# Mutational analysis of an antibody Fv designed against the molybdopterin synthase sulfur carrier subunit

The target was the bacterial molybdopterin synthase sulfur carrier subunit.

Target (residues unprefixed): MNHEPISEDIQITVKLFAIFQEILATDEMQITLASGTSVSQIFDRLVSQHPHLEKWRSLTRYAVNLNFAEPQTILKNGDEVALIPPVSGG

Starting Fv (heavy chain H: and light chain L:, each numbered sequentially): VH: EVQLVQSGAEVKKPGDSLKISCKGSGYTFGITLVGWVRQKPGKGLEWMGIIMMEYSLKRYSPSSLGQVSISVDKSISTAYLQWSSLKASDTAMYYCARSIFDYDKEYWPIQFQYWGQGTLVTVSS VL: QSVLTQPPSVSAAPGQKVTISCSGSNSNIGGNYVSWYQQLPETAPKLLIYENNKRPSGIPDRFSGSKSGTSATLGITGLQTGDEADYYCGTWDNSLGIYVFGTGTKVTVL

A model of the two together, with the target as the first chain:
Amino acid sequence: MNHEPISEDIQITVKLFAIFQEILATDEMQITLASGTSVSQIFDRLVSQHPHLEKWRSLTRYAVNLNFAEPQTILKNGDEVALIPPVSGG
Amino acid sequence: EVQLVQSGAEVKKPGDSLKISCKGSGYTFGITLVGWVRQKPGKGLEWMGIIMMEYSLKRYSPSSLGQVSISVDKSISTAYLQWSSLKASDTAMYYCARSIFDYDKEYWPIQFQYWGQGTLVTVSS
Amino acid sequence: QSVLTQPPSVSAAPGQKVTISCSGSNSNIGGNYVSWYQQLPETAPKLLIYENNKRPSGIPDRFSGSKSGTSATLGITGLQTGDEADYYCGTWDNSLGIYVFGTGTKVTVL
């Protein structure tokens, strides 16, 4: 076994709506990420598995525990992240 | 212009159920976040919880979790605060408030720009 | 104890300046935008300052906000009798995952 440092992992709940629900076939998922991961890196993870999601990246907004967050916001263990797709006017 | 109109004052007894409402009108662009704020007689403002109307995604303060229920009826732009069994300590003014949302920004802090007129709830034997 | 602490009261004569502090921590004021709310007697609160130092339409420029580290400050210049009210800071707390209001400050015009 090599001597690479053990990184701390965090557990994140991702809430999915609208187009994300449809494409990912679920309304919620658990994701394991490295400590120090930003909220926008959740989208990177999803695109790596579902490349056609890339076109929604710039239109997606993030809410961490229902507080809207900048893409570079660092996640904590147990955070609940909502991926908010573009909304239609009224 | 955005307006929030709350249901009228309530006089109740301990053990009674109650559901109060907050109806929004006027133009709202994008996501609608409605918060409930309690003010006990002579005391300050206490945030109880918030709900994202479009998706009914909600969050409670620790003191409110398990004590009240927040819900919405999106079809009539109305948020609700509901008790199954009131206590005398629930006597307070209850405000609803809407947070500012600007979809063109990547970040929108929760900031309550619009407030209802308040619903006074009095719980006494 | 209260998450956001404000002085219970401040007072000054008409025309003078008052400042109101709001003391928090890295999990709230230190990492989030701060709002200020004015509550005139027997009325609903009103947003006075948002995003630390911005004024909504209709709020005169004698109201100002600032933030440094884990503290925020509301300034009121040219104090008027109509400014007698309770003032609350507010912000998100990342650690608790909730919105919090300060303890409130009563402004009295002498």
């Amino acid at each position: 076994m090599n001597h690479e440092p053990i990184s701390e992992d965090i557990q994140i709940t991702v809430k999915l709506f609208a187009i994300f629900q449809e494409i990912l076939a679920t309304d919620e998922m658990q994701i394991t990420l490295a400590s120090g991961t930003s909220v926008s890196q959740i989208f990177d993870r999803l695109v790596s598995q579902h490349p056609h999601l890339e076109k929604w990246r710039s239109l997606t907004r993030y809410a961490v525990n229902l507080n809207f967050a900048e893409p570079q916001t660092i996640l904590k263990n147990g955070d609940e992240v909502a991926l908010i797709p573009p909304v239609s006017g009224g | 212009e955005v307006q929030l109109v709350q249901s009228g004052a309530e006089v109740k007894k301990p053990g009674d159920s109650l559901k109060i409402s907050c109806k929004g009108s006027g133009y709202t662009f994008g996501i609608t976040l409605v918060g409930w704020v309690r003010q006990k007689p002579g005391k300050g403002l206490e945030w109880m919880g918030i709900i994202m109307m479009e998706y009914s995604l909600k969050r409670y303060s620790p003191s409110s979790l398990g004590q009240v229920s927040i819900s919405v009826d999106k079809s009539i732009s109305t948020a609700y605060l509901q008790w199954s069994s009131l206590k005398a300590s629930d006597t307070a003014m209850y405000y609803c408030a809407r947070s500012i949302f600007d979809y063109d920004k990547e970040y929108w802090p929760i900031q309550f720009q619009y407030w209802g007129q308040g619903t006074l709830v009095t719980v006494s034997s | 104890q209260s998450v956001l602490t404000q002085p219970p009261s401040v007072s000054a004569a008409p025309g003078q300046k008052v400042t109101i502090s709001c003391s928090g921590s890295n999990s709230n004021i230190g990492g989030n935008y701060v709002s200020w709310y004015q509550q005139l007697p027997e009325t609903a609160p009103k947003l006075l300052i948002y995003e630390n130092n911005k004024r909504p339409s209709g709020i005169p420029d004698r109201f100002s906000g600032s933030k440094s580290g884990t503290s925020a400050t509301l300034g009121i210049t040219g104090l008027q009798t109509g400014d007698e009210a309770d003032y609350y800071c507010g912000t998100w707390d990342n650690s608790l995952g909730i919105y919090v209001f300060g303890t409130g400050t009563k402004v009295t015009v002498l």

All structures and effects on binding were predicted by computer, and none was measured.

## 1. H:K58Y and H:R59N

The first variant combined H:K58Y and H:R59N in CDR-H2 and came out far behind the starting design in the prediction. H:R59 had rested against target N65, whereas H:K58 had only grazed L66. The variant could not be placed reliably on the target. Shortening the arginine may have withdrawn support from N65, although the pair also removed two positive charges.

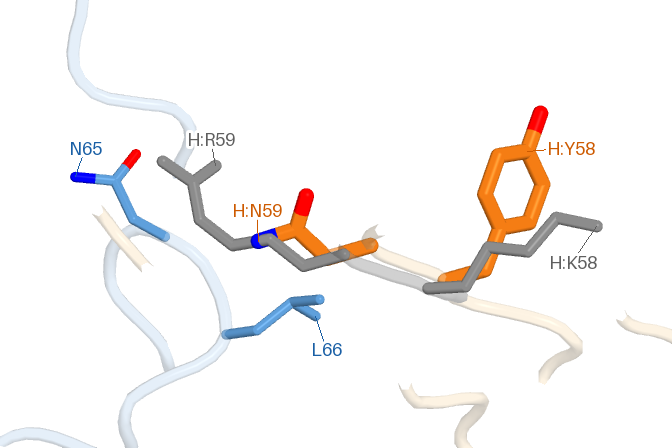
H:R59N and H:K58Y beside target N65 and L66, with old side chains in gray, new ones in orange and target residues in blue. Dashes in these pictures mark polar contacts in a single prediction; the discussion ignores those that don't recur across predictions.

## 2. H:I50M and L:W92D

Pairing H:I50M with L:W92D produced a large predicted loss. In the starting design, H:I50 of CDR-H2 lay against target L66, and L:W92 of CDR-L3 covered N65 and N67. No dependable complex emerged. Exchanging a broad ring for a small carboxylate plausibly left those asparagines uncovered, though the flexible methionine may also have contributed.

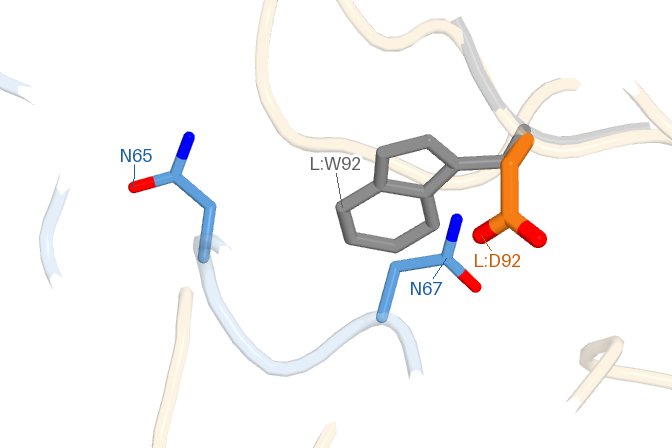
L:W92D near target N65 and N67, with the variant superposed on the earlier pose.

## 3. H:I50D and H:Y55K

Together, H:I50D and H:Y55K were predicted to be severely damaging. H:I50 had contacted target L66, and the H:Y55 ring had met F17 and I84. The new arrangement was uncertain, but both mutations brought charge to CDR-H2 positions facing nonpolar side chains, where shedding water would probably be costly.

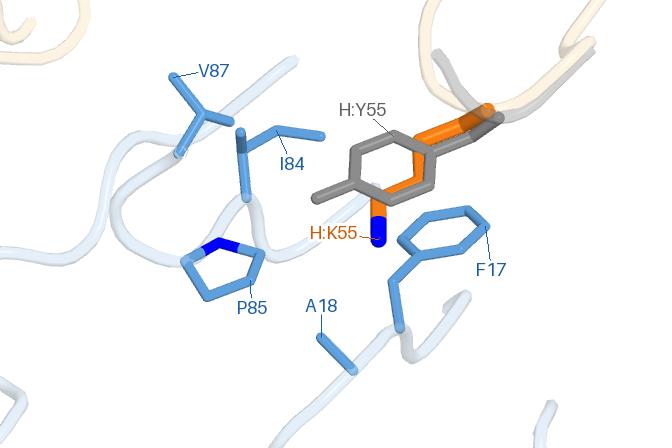
H:Y55K, overlaid on the earlier pose, near target F17, I84 and V87.

## 4. H:Y55L and H:E106Y

The predicted effect of H:Y55L with H:E106Y was strongly negative. The mutations replaced the ring lying on target F17 and I84 and the CDR-H3 glutamate beside P71. Leucine may have lacked the reach of tyrosine, or the new ring at H:106 may have been too bulky. Without a trustworthy pose, these explanations could not be separated.

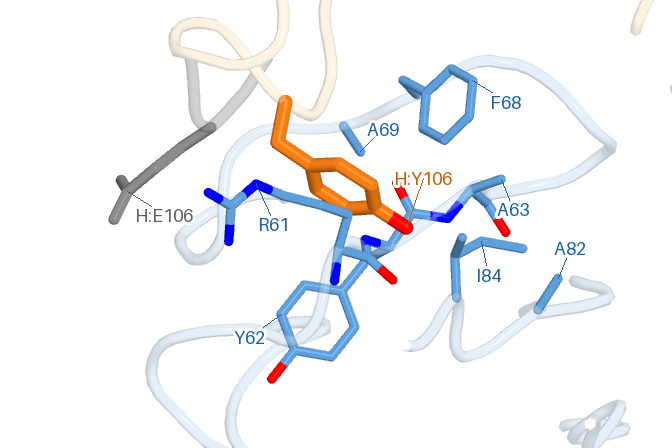
H:E106Y, overlaid on the earlier pose, near target R61, F68 and A69.

## 5. H:L57N and H:Y107N

With H:L57N and H:Y107N, the design fell far behind in the prediction, leaving the starting sequence as the incumbent. H:L57 had sat against target F17 and L66, while H:Y107 had stretched along F68, A69 and E70. No convincing binding mode remained, perhaps because the small polar amides removed packing surface from CDR-H2 and CDR-H3 at once.

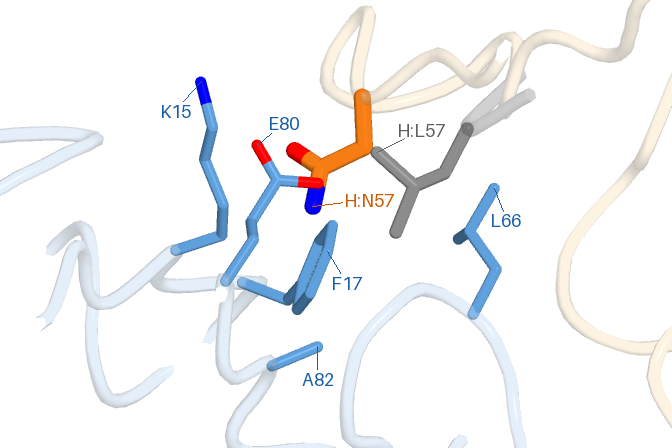
H:L57N among target K15, F17, L66 and E80.

## 6. H:W108Y and L:W92Y

The variant carrying H:W108Y and L:W92Y came out ahead in the prediction and became the incumbent. L:Y92 preserved the tryptophan's packing against target N65 and N67 and added a hydrogen bond to the N65 backbone. In CDR-H3, H:108 only skimmed F68 with either ring. Elsewhere, H:R59 gained contact with L66 and H:Y55 lost I84. A ring bearing a hydroxyl plausibly suited the target's polar loop, although neither mutation was tested alone.

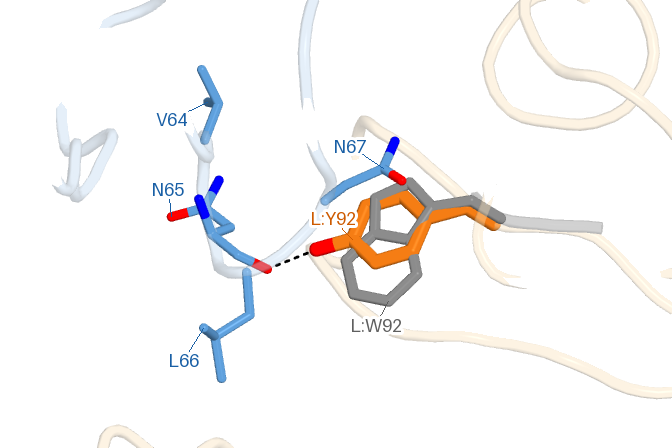
L:W92Y alongside target V64, N65, L66 and N67.

## 7. H:F101Q and L:Y92R

Introducing H:F101Q and L:Y92R into the new incumbent led to a large predicted loss. H:F101 of CDR-H3 had touched target R61 and F68, and L:Y92 had both covered and hydrogen-bonded to the N65 loop. The variant had no well-defined pose. Arginine can donate hydrogen bonds but may have been a poor substitute for the rigid ring; the glutamine's share was unknown.

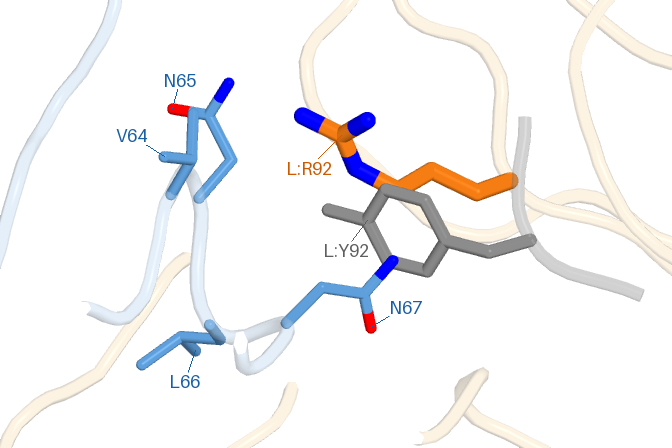
L:Y92R next to target residues V64 to N67.

## 8. H:I31L and L:N94Y

The combination of H:I31L and L:N94Y was predicted to be tolerated, with essentially no change, and was not carried forward. In CDR-H1, leucine reached target F68 and I84 as isoleucine had. L:94 bonded to K76 through its own backbone, which probably explained why its side chain could vary. Nearby, L:Y92 traded its bond to the N65 backbone for bonds to the N65 side chain and V64 backbone, the H:I110 backbone bonded to N67, and H:R59 lost L66.

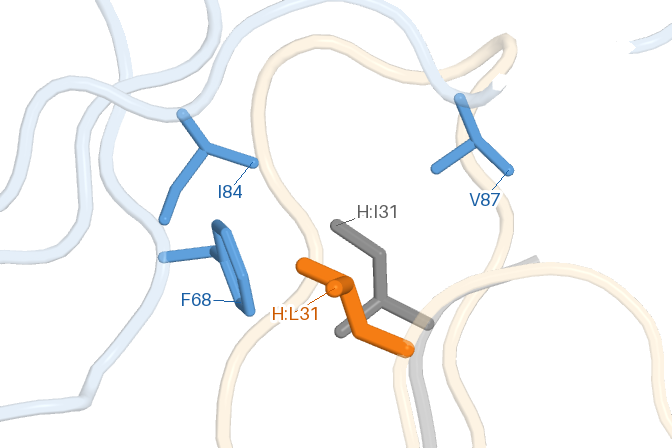
H:I31L facing target F68, I84 and V87.

## 9. H:R59I and H:F101M

H:R59I with H:F101M had a strongly negative predicted effect. H:R59 had hydrogen-bonded to target N65 and lain along N65 and L66, while H:F101 had met R61 and F68. The new contacts could not be assigned with confidence. Isoleucine cannot supply that hydrogen bond, and the result echoed variant 1, suggesting a role for the arginine without isolating it.

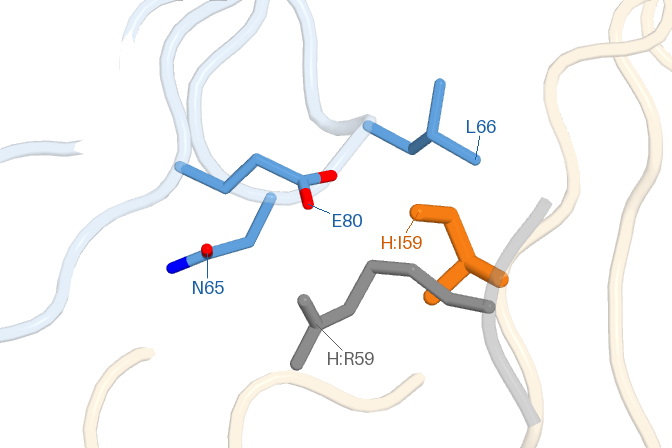
H:R59I, superposed on the earlier pose, near target N65, L66 and E80.

## 10. H:M52E and H:I110L

The mutations H:M52E and H:I110L were jointly predicted to be highly damaging. H:M52 of CDR-H2 had nestled against target L66 and I84, whereas H:I110 of CDR-H3 had only brushed L66 and N67. No reliable complex was obtained. A carboxylate directed at hydrophobic residues seemed a likelier cause than the conservative change to leucine.

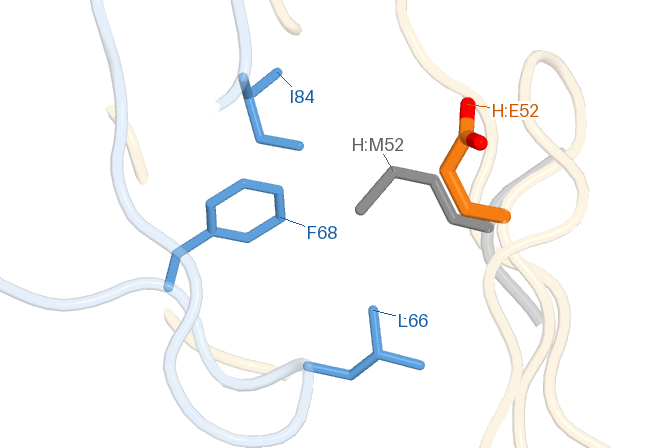
H:M52E, superposed on the earlier pose, beside target L66, F68 and I84.

## 11. H:I31V and H:L57G

Combining H:I31V with H:L57G put the design behind the incumbent in the prediction. H:V31 retained target F68 but no longer reached I84. H:L57 had contacted K15, F17 and L66, whereas glycine made only glancing contact with L66 and E80. The contact of H:L33 with F68 and the bond from L:N94 to K76 also disappeared. Trimming the side chains apparently cost more than H:Y103 recovered by meeting I84 and P85.

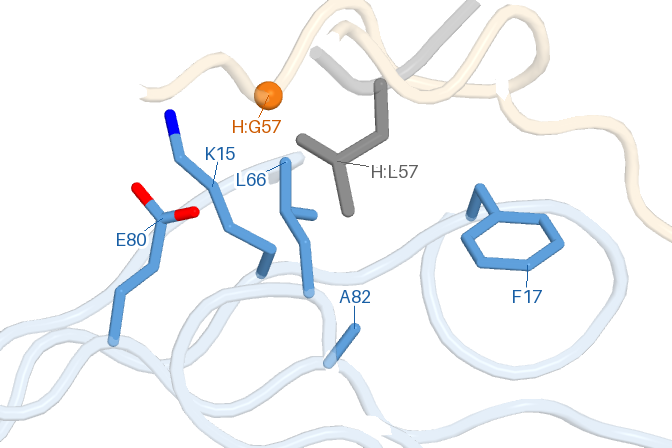
H:L57G opposite target K15, F17, L66 and E80.

## 12. H:L57I and H:K58R

For H:L57I with H:K58R, the predicted loss was large. Isoleucine kept target F17 and L66 but lost K15, and H:58 remained at the margin of L66. H:Y103 gained a hydrogen bond to the backbone of target L59. Branching nearer the main chain may have fitted H:57 less well, but these modest contact changes did not explain the size of the loss.

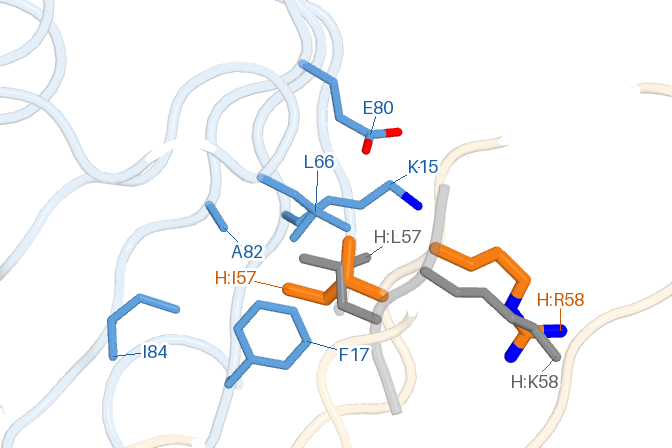
H:L57I and H:K58R near target K15, F17 and L66.

## 13. H:M52W and L:S95D

The predicted effect of H:M52W and L:S95D was negative. Tryptophan kept the methionine's contacts with target L66 and I84 and added F17, while L:95 scarcely reached K76 before or after. However, H:Y103 lost its backbone bond to R61 and its contact with P86. The hydrogen bonds of L:Y92 and H:I110 rearranged as in variant 8. The bulky ring may have gained local packing at the expense of fit elsewhere, although an effect of the aspartate could not be excluded.

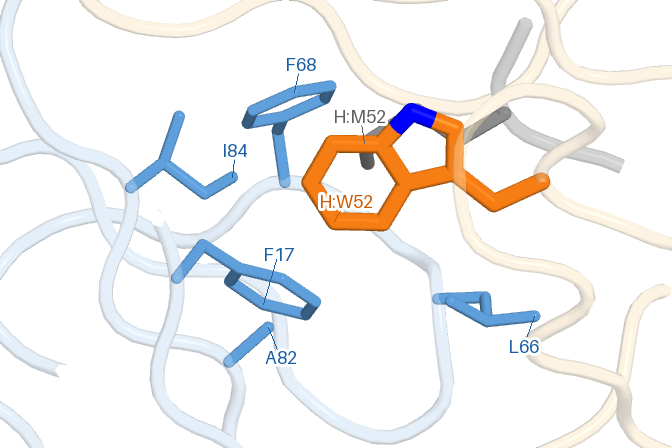
H:M52W among target F17, L66, F68 and I84.

## 14. H:L57F and L:Y92L

A variant with H:L57F and L:Y92L came out far behind in the prediction. Its position on the target was unresolved. Phenylalanine may have been too large for the leucine's place against target K15, F17 and L66. At L:92, leucine offered neither the ring that had covered N65 and N67 nor a hydroxyl to bond with the N65 backbone.

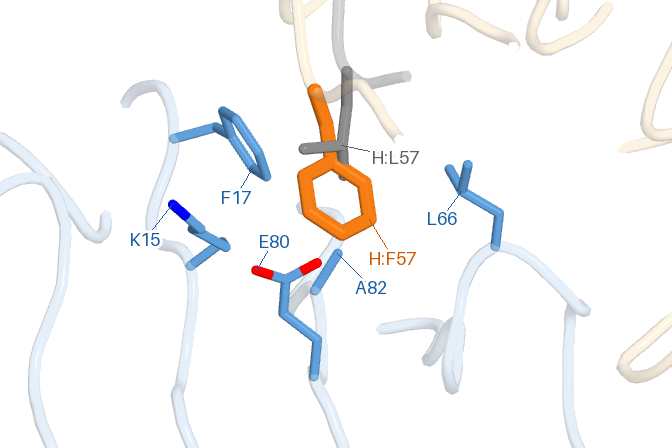
H:L57F beside target K15, F17, L66 and A82.

## 15. H:L33M and H:I110N

Pairing H:L33M with H:I110N produced a predicted gain, and both were carried forward into a new incumbent. In CDR-H1, methionine kept the leucine's contact with target F68 and extended to L66. Where H:I110 had been peripheral, asparagine settled against N67 and F68, hydrogen-bonding to the N67 side chain and the F68 backbone. L:Y92 added bonds to N65 and the V64 backbone, while H:R59 lost L66 and the backbones of H:Y103 and H:K105 released R61. The amide's match to the polar loop and the longer reach of methionine could each have contributed.

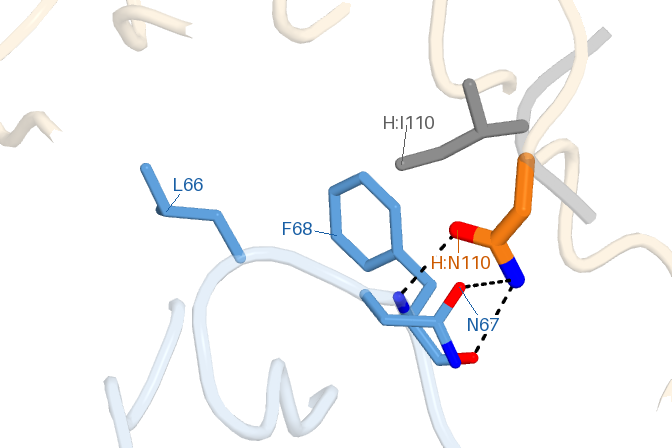
H:I110N alongside target L66, N67 and F68.

## 16. H:V34I and H:L57E

On this background, H:V34I with H:L57E was predicted to be severely damaging. H:34 made no persistent target contact in either form. H:L57 had leaned on target K15 and L66; glutamate kept L66 and formed a salt bridge with K15, but also approached E80. Repulsion from E80 and partial burial of the charge may have outweighed the salt bridge. L:Y92 also lost its packing against N65, although H:M52 gained F17 and H:Y108 gained P71.

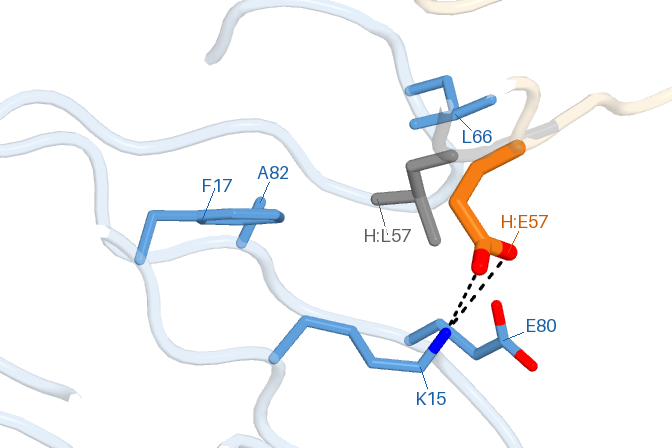
H:L57E among target K15, F17, L66 and E80.

## 17. H:Y103W and H:E106G

The CDR-H3 mutations H:Y103W and H:E106G gave a large predicted loss. H:Y103 had contacted target R61, P86 and V87 and bonded to the P85 backbone. Tryptophan lost that bond, instead lying against R61, I84, P85 and P86 and bonding to R61 through its own backbone. H:E106 had lacked a stable partner, and glycine only grazed R61 and A69. Meanwhile, H:N110 lost its packing against N67 and F68 and its bond to F68. Glycine may have loosened the loop, but the cause was not isolated.

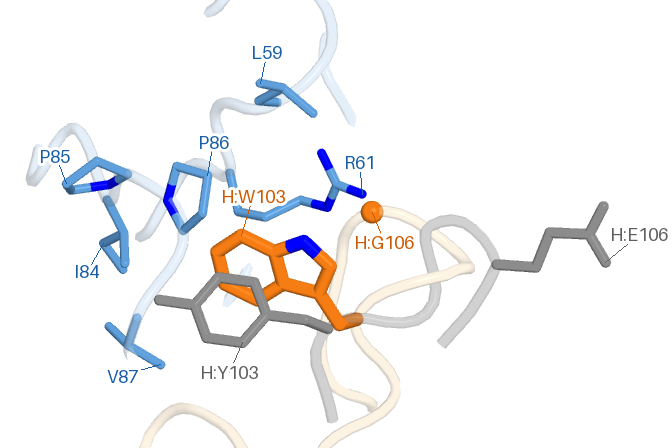
H:Y103W and H:E106G near target R61, I84, P85 and P86.

## 18. H:F101N and H:Y103W

Together, H:F101N and H:Y103W came out level with the incumbent in the prediction and were not adopted. H:F101 had met target R61 and F68, and H:Y103 had engaged R61 and P85 to V87, yet neither replacement held a lasting contact. H:N110 lost the same interactions as in variant 17, but here gained a bond to the L66 backbone and another from its own backbone to N67. H:M52 also reached F17. These gains may have compensated, although the contacts did not fully explain the neutral result.

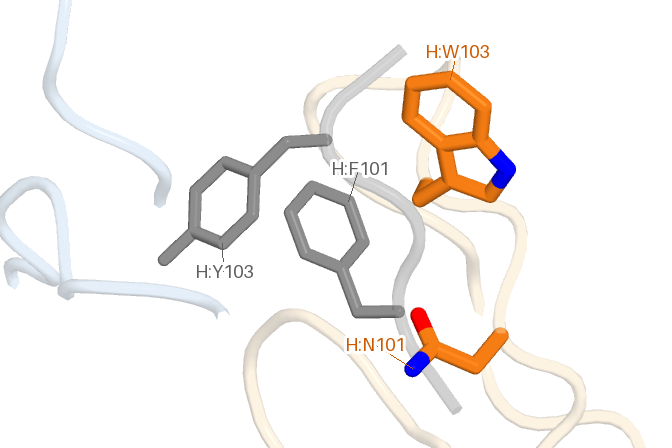
H:Y103W and H:F101N, with the earlier binder overlaid on the new pose and no target residue near enough to be shown.

## The final design and the preferences of the target

The best design was variant 15, which carried H:L33M, H:W108Y, H:I110N and L:W92Y. It came out far ahead of the starting design in the prediction, and its interface was modelled with moderate confidence.

Final Fv: VH: EVQLVQSGAEVKKPGDSLKISCKGSGYTFGITMVGWVRQKPGKGLEWMGIIMMEYSLKRYSPSSLGQVSISVDKSISTAYLQWSSLKASDTAMYYCARSIFDYDKEYYPNQFQYWGQGTLVTVSS VL: QSVLTQPPSVSAAPGQKVTISCSGSNSNIGGNYVSWYQQLPETAPKLLIYENNKRPSGIPDRFSGSKSGTSATLGITGLQTGDEADYYCGTYDNSLGIYVFGTGTKVTVL

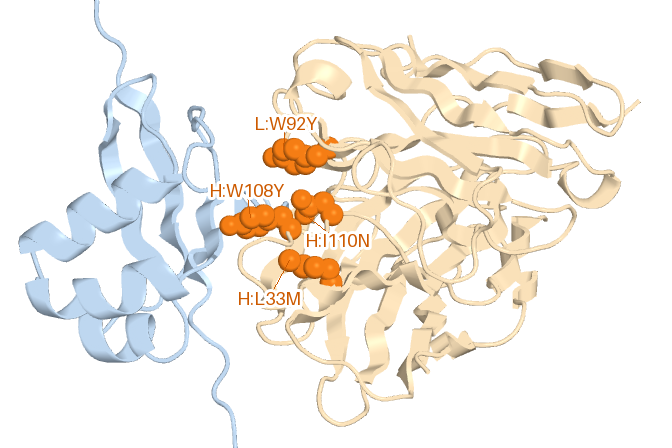
The final complex, with the target in pale blue, the binder in pale orange and side chains differing from the start as orange spheres.

The predictions favored nonpolar cover for target F17, L66, F68 and I84, supplied by H:I31, H:M33, H:I50, H:M52, H:Y55 and H:L57. Along the target's V64 to F68 segment, they favored side chains that both packed and hydrogen-bonded: tyrosine at L:92, asparagine at H:110 and arginine at H:59. The H:Y108 ring lay across R61 and F68 to E70. Other positions appeared more permissive, since H:31 accepted leucine, L:94 bonded through its backbone, and the contacts of H:F101 and H:Y103 were dispensable in one combination.

Because mutations came in pairs, these assignments remained inferences. The predictions argued against placing charge at H:50, H:52, H:55 or H:57, removing the ring at L:92, or replacing H:R59. Every variant that altered H:L57 fell behind, whether the replacement was smaller, larger, polar or differently branched. The favored binder kept its hydrophobic CDR-H2 surface intact and met the neighboring asparagine loop with added, uncharged hydrogen-bonding groups.